Student: The target is a diguanylate cyclase from Thalassovita: MSTSEALATALSDAVKAHSAWKMRLRRAATSKEQNLPVDTICRDDCCKFGKWLYALPADIRNTADAQKVRALHADFHKEAGHVAQQINDAQFSTALDYLNGDNYTNTSRDLTRAVAAWKLNVLVKQSA

The starting minibinder is: QDDDEDDEEMLEDYEDEQFEQYLVFFEYLRKHLELNPKYRKAFDKAFRIFRKMAESGDLKDAAEFMKKYLAQLFGDKYRRLYRKFFSDV

Computed backbone of the complex, before any changes:
């Protein structure tokens, strides 16, 4: 598997993994499942994708695409952590409203767009 | 318990995420392919149809329409890129 194929695979996995967060948080809020690990959820370096990002060689990690994704990924984990804290505080209705609100939705959407754009740039350079 | 509502919201979340990926791909093609004005006009018409179909809830059909249309216009030039971008890996 080439370096470009490995990058594209990791980026595809990231989109899938992070799109699943809304369902996970919604289920926790509806089932009133508290004791979520907020300190872990809010960090961008505890998930598989975050660990992968920080382990990339500097010449890949320092690209504009990688820097944008890292920043948006950190923003996303702050949003997810915020919702998880609301759930742990028994603010279940507030958490559900937040998941449908502009802050969470726009952050999630921006991350998806940035990851997809990076993946596309990787695949285009490979095909050229 | 609102299992049907939860399923509907999950489907909307999935389709929203998929829609964003299609937008990124087609906007890239529009911007970065060297299209003469004739092909650009044809592309813009097809993309407008895609958006209308996707917005009415027919994302799967919209994507298939656009895939076939682009294959007819551009042949293999983009087909390998499309397959790699949307493939499960």
């Amino acid at each position: 598997m080439s370096t470009s194929e490995a990058l594209a695979t990791a980026l595809s996995d990231a989109v899938k993994a992070h799109s699943a967060w809304k369902m996970r948080l919604r289920r926790a809020a509806t089932s009133k499942e508290q004791n979520l690990p907020v300190d872990t959820i809010c960090r961008d370096d505890c998930c598989k994708f975050g660990k992968w990002l920080y382990a990339l060689p500097a010449d890949i990690r320092n690209t504009a695409d990688a820097q944008k994704v890292r920043a948006l990924h950190a923003d996303f984990h702050k949003e997810a952590g915020h919702v998880a804290q609301q759930i742990n505080d028994a603010q279940f209705s507030t958490a559900l409203d937040y998941l449908n609100g502009d802050n969470y939705t726009n952050t999630s959407r921006d991350l998806t767009r940035a990851v997809a754009a990076w993946k596309l740039n990787v695949l285009v350079k490979q095909s050229a | 318990q609102d299992d049907d509502e939860d399923d509907e919201e999950m489907l909307e979340d999935y389709e929203d995420e998929q829609f964003e990926q299609y937008l990124v791909f087609f906007e890239y093609l529009r911007k970065h392919l060297e299209l003469n004005p004739k092909y650009r006009k044809a592309f813009d018409k097809a993309f407008r149809i895609f958006r209308k179909m996707a917005e009415s809830g027919d994302l799967k059909d919209a994507a298939e329409f656009m895939k076939k249309y682009l294959a007819q216009l551009f042949g293999d030039k983009y087909r390998r890129l499309y397959r790699k971008f949307f493939s499960d890996v």

Tutor: Every structure and outcome here is a computed prediction, with nothing measured in a lab.

Student: How do the binder mutations Glu9Val and Phe85Arg affect affinity?

Tutor: Predicted affinity falls sharply. Originally, Glu9 forms a salt bridge with target Arg26, and Phe85 nestles among target Ala116, Lys119, Leu120 and Leu123. This candidate cannot be placed reliably. Arginine probably suits that largely greasy patch poorly, though either mutation could be responsible.

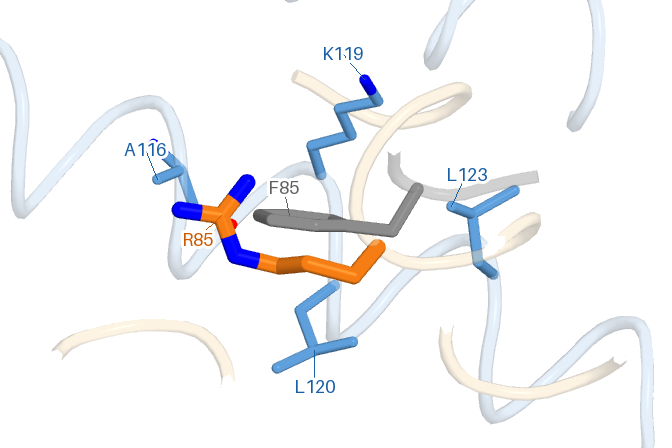
Phe85Arg is overlaid on the earlier pose, with the old side chain gray, the new one orange, and target Ala116, Lys119, Leu120 and Leu123 blue. These views use one predicted model apiece and draw its polar contacts as dashes; the text follows the consensus of the predictions, so the two can differ.

Student: What happens to binding with Glu17Pro and Phe25Ile?

Tutor: It is predicted to drop steeply. In the binder's second helix, position 17 loses target Thr112 and position 25 now only grazes target Leu120. Binder Glu9 also stops resting against target Arg26. Proline may additionally distort the helix.

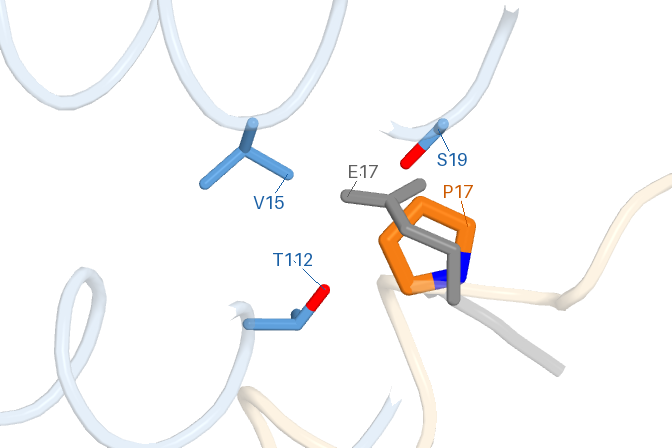
Glu17Pro appears beside target Val15, Ser19 and Thr112.

Student: Do Tyr28Glu and Leu81Phe make the association less stable?

Tutor: Yes, much less stable in the model. Tyr28 and Leu81 normally share target Leu120 and Val124, and no convincing arrangement emerges without them. Charge or extra bulk may disrupt that hydrophobic cluster.

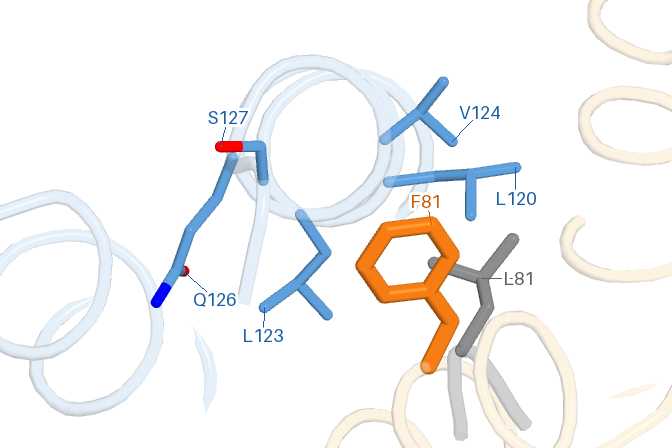
Leu81Phe is shown with target Leu120, Leu123 and Val124.

Student: Evaluate the effect of Glu20Leu and Tyr28Lys on affinity.

Tutor: Computed affinity decreases greatly, and the binder's placement becomes uncertain. Leucine cannot reproduce Glu20's salt bridges to target Arg109 and Arg113, while lysine brings charge where Tyr28 covers nonpolar side chains.

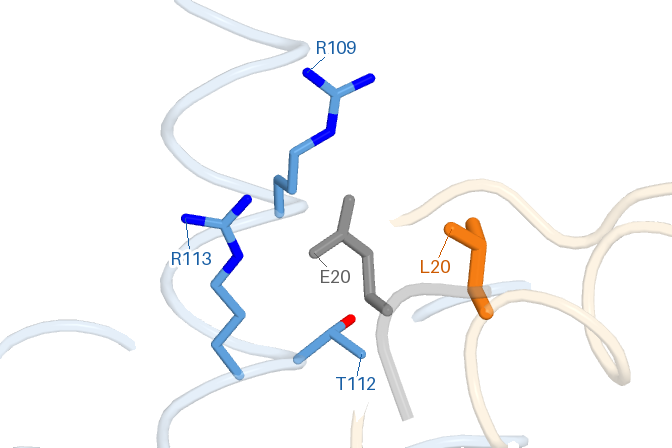
Glu20Leu is overlaid on the earlier pose near target Arg109, Thr112 and Arg113.

Student: What becomes of binding with Phe25Ile and Lys84Arg?

Tutor: It is expected to go far down. Yet position 25 still meets target Leu120, and position 84 still meets target Leu123, so the contacts don't explain the loss.

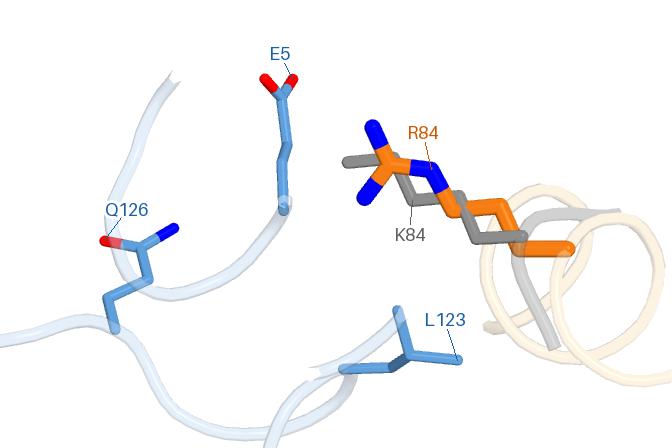
Lys84Arg is drawn with target Glu5, Leu123 and Gln126.

Student: Do Asp6Glu and Glu17Ala destabilize the complex?

Tutor: No, it is predicted to become more stable, and this candidate becomes the best design so far. Asp6 has no steady partner, whereas the longer Glu6 forms a salt bridge from the first helix to target Arg27. Ala17 only brushes target Val15, Ser19 and Thr112, which Glu17 presses against. Binder Tyr14 gains contact with target Lys16, although salt bridges from binder Asp13 to target Lys22 and binder Asp88 to target Lys16 disappear. Either mutation could supply the gain, and both carry forward.

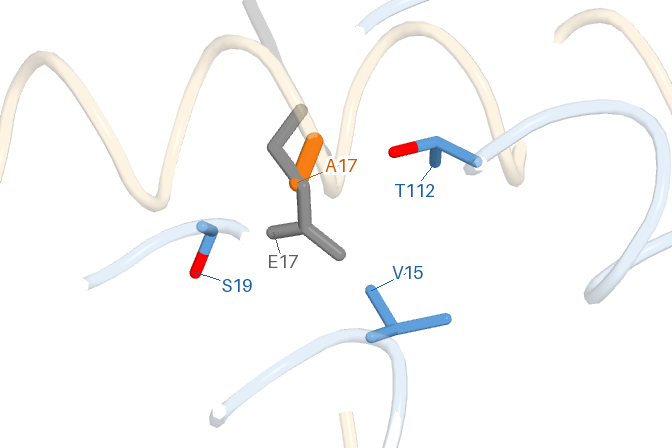
Glu17Ala appears beside target Val15, Ser19 and Thr112.

Student: How does affinity respond to adding Glu20Lys and Asp88Asn?

Tutor: Modelled affinity decreases sharply. Position 20 loses its salt bridge to target Arg113, and lysine beside arginines probably brings repulsion. Loop position 88 loses a backbone hydrogen bond with target Lys16. A new hydrogen bond from binder Gln21 to target Lys119 apparently cannot compensate.

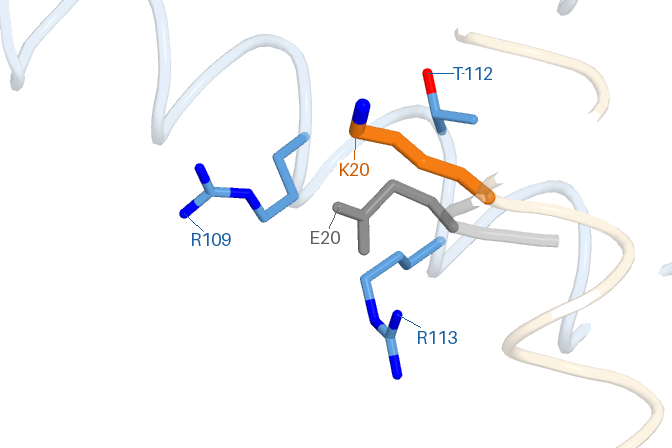
Glu20Lys is shown with target Arg109, Thr112 and Arg113.

Student: What happens to binding with Asp2Leu and Ile49Lys?

Tutor: It is predicted to stay put, so neither is kept. Neither position steadily touches the target before or after, although a few contacts shift elsewhere.

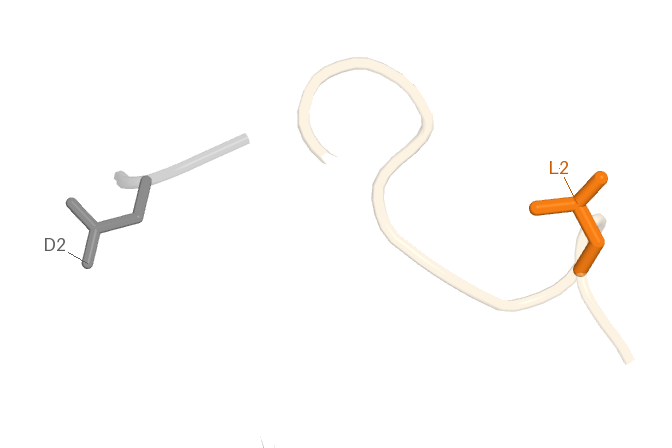
Asp2Leu is shown with the old binder overlaid on the new pose and no target residue nearby.

Student: Is the association less stable with Val24Leu and Tyr28Asn?

Tutor: Yes, far less by prediction, with no dependable bound structure. Val24 fits against target Arg113, Ala116 and Ala117, where leucine may be too large. Small, polar asparagine probably cannot replace Tyr28's ring.

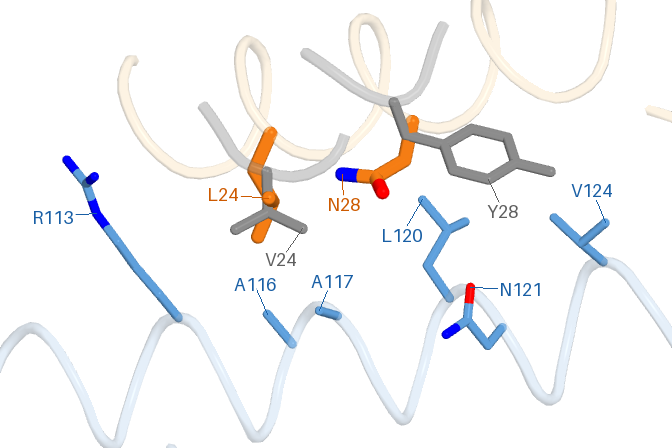
Val24Leu and Tyr28Asn appear with target Arg113, Ala116, Ala117, Leu120 and Val124.

Student: Evaluate Ala17Tyr with Lys84Tyr.

Tutor: Predicted affinity decreases greatly. Tyr17 sits more firmly than alanine against target Ser19 and Thr112 and hydrogen-bonds to target Ser108, while position 84 keeps target Leu123. These contacts leave the decline unexplained.

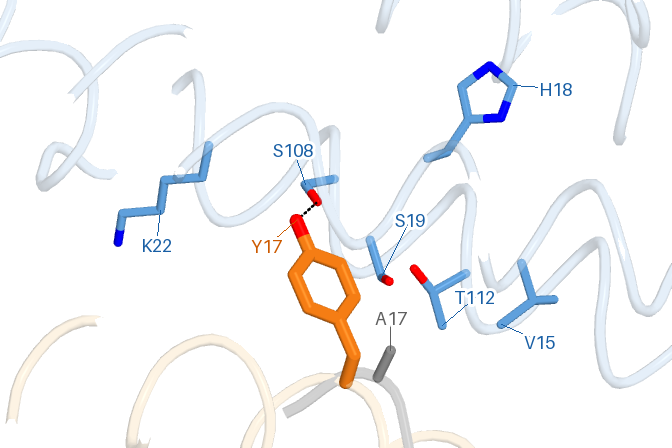
Ala17Tyr is drawn near target Ser19, Ser108 and Thr112.

Student: What do Glu6Met and Asp13Glu do to binding?

Tutor: Computed binding stays about level, and neither carries forward. Met6 gives up the salt bridge to target Arg27, but binder Asp7 takes it over. Glu13 keeps the bridge to target Arg26 and adds one to target Lys22, while binder Tyr14 leaves target Lys16. These changes may cancel out.

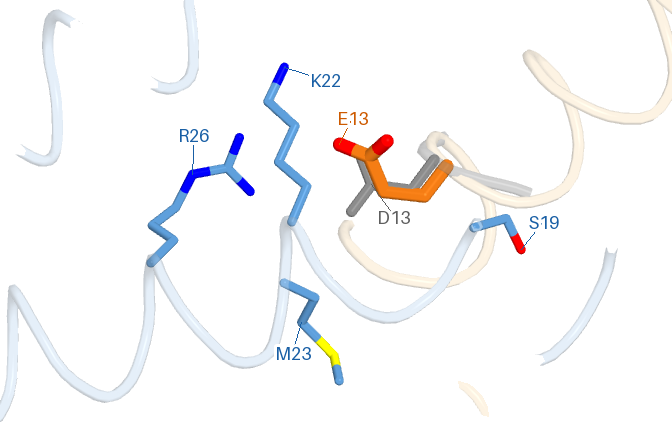
Asp13Glu appears with target Ser19, Lys22, Met23 and Arg26.

Student: Do Ala17Leu and Phe85Glu make the association less stable?

Tutor: Yes, predicted stability plunges, and the binder finds no reliable position. Ala17 makes only light contact, but Phe85 lies against four target residues, so trading its ring for a charge is a plausible cause. Leucine may also contribute.

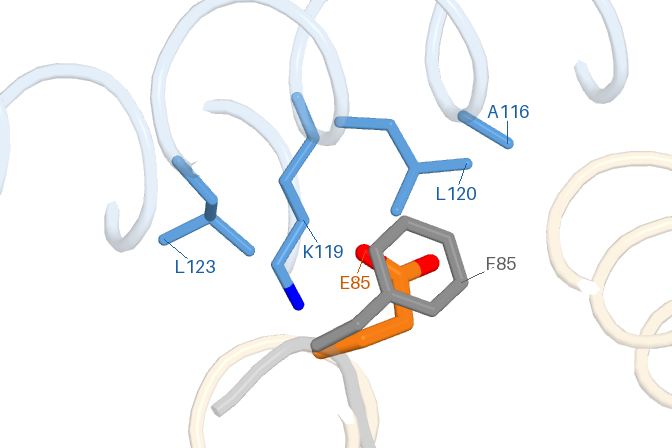
Phe85Glu is shown with target Ala116, Lys119, Leu120 and Leu123.

Student: How do Tyr28Phe and Phe85Leu affect affinity?

Tutor: It decreases steeply in the model. Phe28 retains target Leu120 and Val124. Leu85 preserves the backbone hydrogen bond to target Lys119 but no longer reaches target Ala116. Incomplete filling may matter, as may the missing tyrosine hydroxyl.

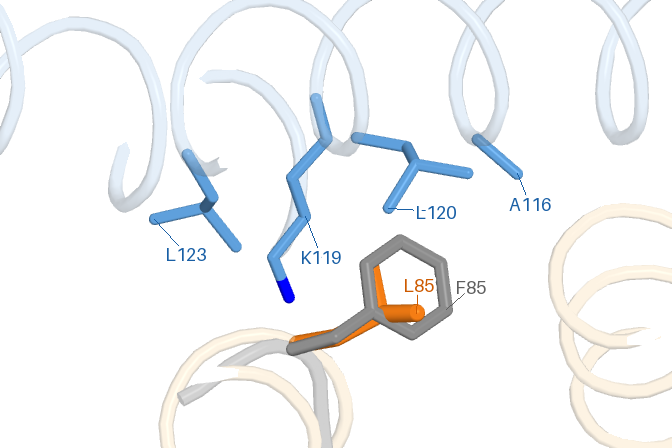
Phe85Leu is drawn beside target Ala116, Lys119, Leu120 and Leu123.

Student: What happens to binding with Leu81Phe and Phe85Trp?

Tutor: It is expected to weaken greatly. Both positions, on the binder's fifth helix, lose target Leu123, and position 81 also loses target Leu120. The larger rings seem to fit this surface less well.

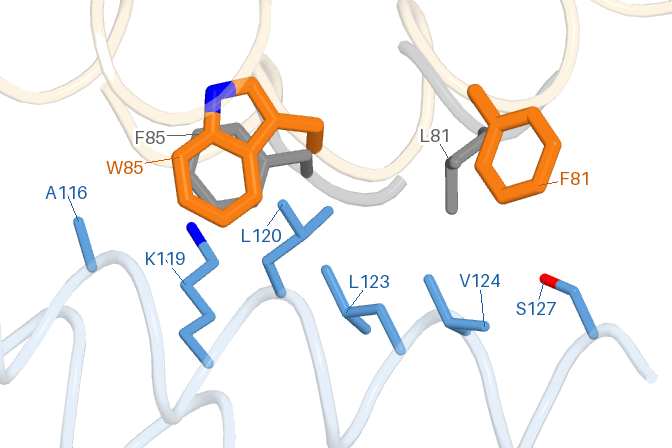
Leu81Phe and Phe85Trp appear with target Ala116, Lys119, Leu120, Leu123 and Val124.

Student: Do Asp13His and Tyr28Met destabilize the complex?

Tutor: Yes, severely, according to the prediction. His13 stays against target Lys22 but lacks the salt bridge to target Arg26. Met28 keeps target Leu120 and exchanges target Val124 for Ala117, perhaps covering the patch less well than a ring.

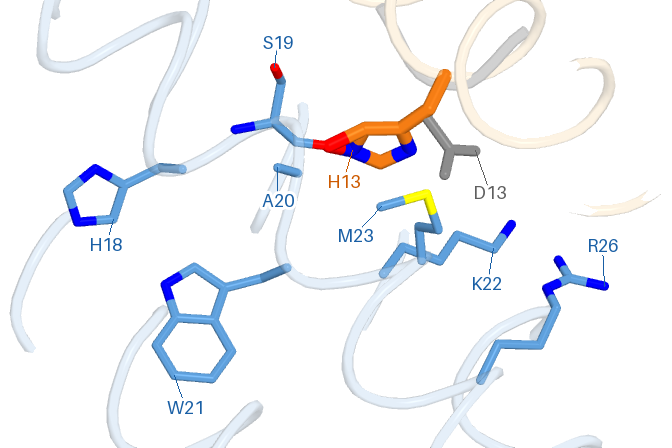
Asp13His is shown near target Ser19, Lys22, Met23 and Arg26.

Student: What is the effect of Leu81Ile and Lys84His on affinity?

Tutor: Predicted affinity decreases. His84 maintains contact with target Leu123, but Ile81 lets go of target Leu120 and Leu123, keeping Val124 and gaining Ser127. Since isoleucine matches leucine in size, branching may be what matters.

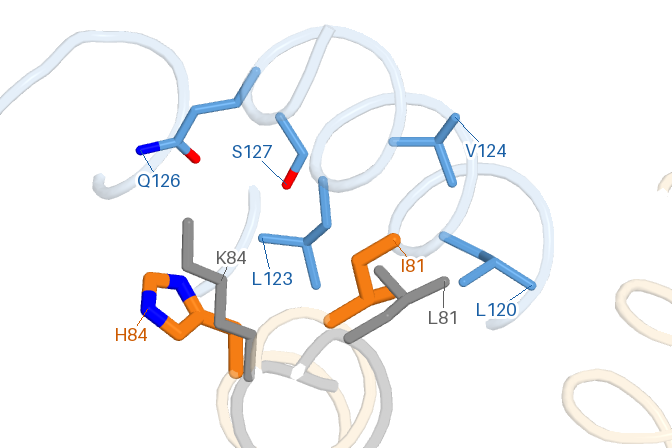
Leu81Ile and Lys84His are drawn with target Leu120, Leu123, Val124 and Ser127.

Student: Where does binding go with Arg51His and Arg83Lys?

Tutor: It is predicted to hold steady, and the best design so far stands. Neither the old nor the new side chains engage the target consistently.

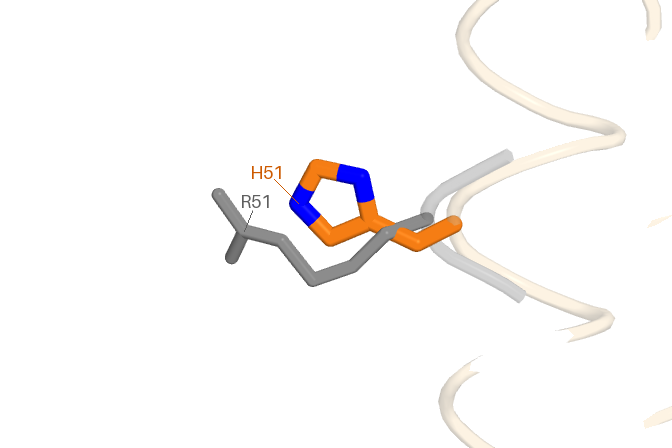
Arg51His is shown with no target residue close enough to draw.

Student: Do Asp13Gln and Tyr14Ser make the association less stable?

Tutor: No, the modelled association becomes more stable, and both are kept. The binder shifts its seating. Loop position 13 leaves target Lys22 and Arg26 for Val15 and Lys16, while position 14 trades contact with target Lys16 for a backbone hydrogen bond with target Ser19. First-helix contacts with target Met23, Arg26 and Arg27 are lost. Neutral, polar side chains may let the loop settle better, but the two mutations' effects cannot be separated.

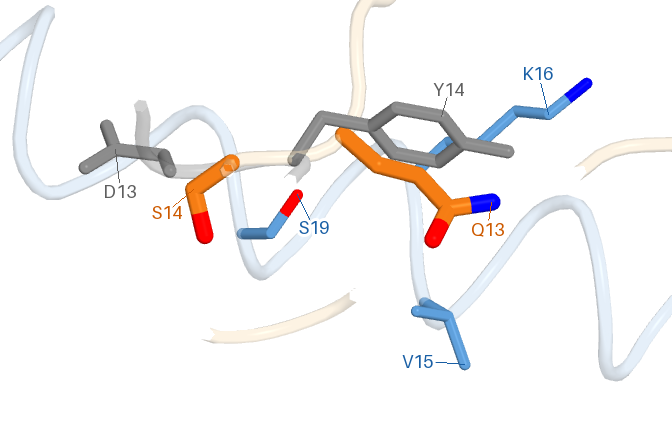
Asp13Gln and Tyr14Ser appear with target Val15, Lys16 and Ser19, with the old binder overlaid on the new pose.

Student: Which design is best overall?

Tutor: The one carrying Asp6Glu, Asp13Gln, Tyr14Ser and Glu17Ala. Its interface is confidently modelled, and it is predicted to bind far better than the start: QDDDEEDEEMLEQSEDAQFEQYLVFFEYLRKHLELNPKYRKAFDKAFRIFRKMAESGDLKDAAEFMKKYLAQLFGDKYRRLYRKFFSDV

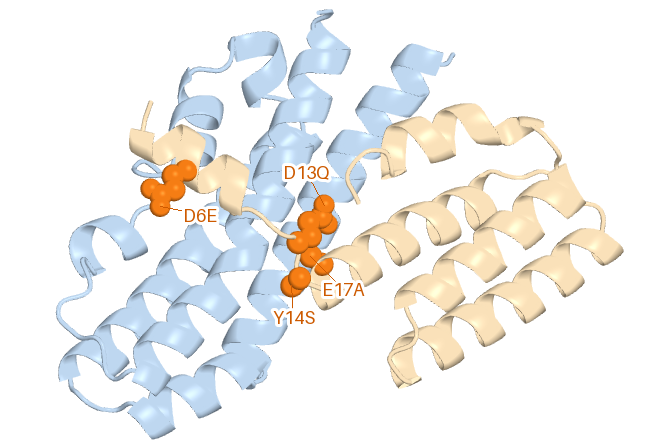
The final complex shows the target in pale blue and the binder in pale orange, with mutated side chains as orange spheres.

Student: What does this target want from a binder?

Tutor: The predictions favor closely fitted hydrophobic cover for the target helix from Ala116 to Val124. On the binder, that means compact Val24, aromatic Phe25 and Tyr28, Leu81 and Phe85, with Lys84 alongside. They also favor acidic Glu20 facing target Arg113, with Asp88 near target Lys119. Around target Val15 to Ser19, they prefer a binder with neutral, polar Gln13 and Ser14 and a small Ala17, while the first helix's salt bridges appear dispensable.

They argue against charge at binder positions 28 and 85, lysine or leucine at 20, proline or bulky hydrophobic residues at 17, and even modest reshaping of the hydrophobic cluster. Because every candidate pairs two mutations, each single-position preference remains an inference.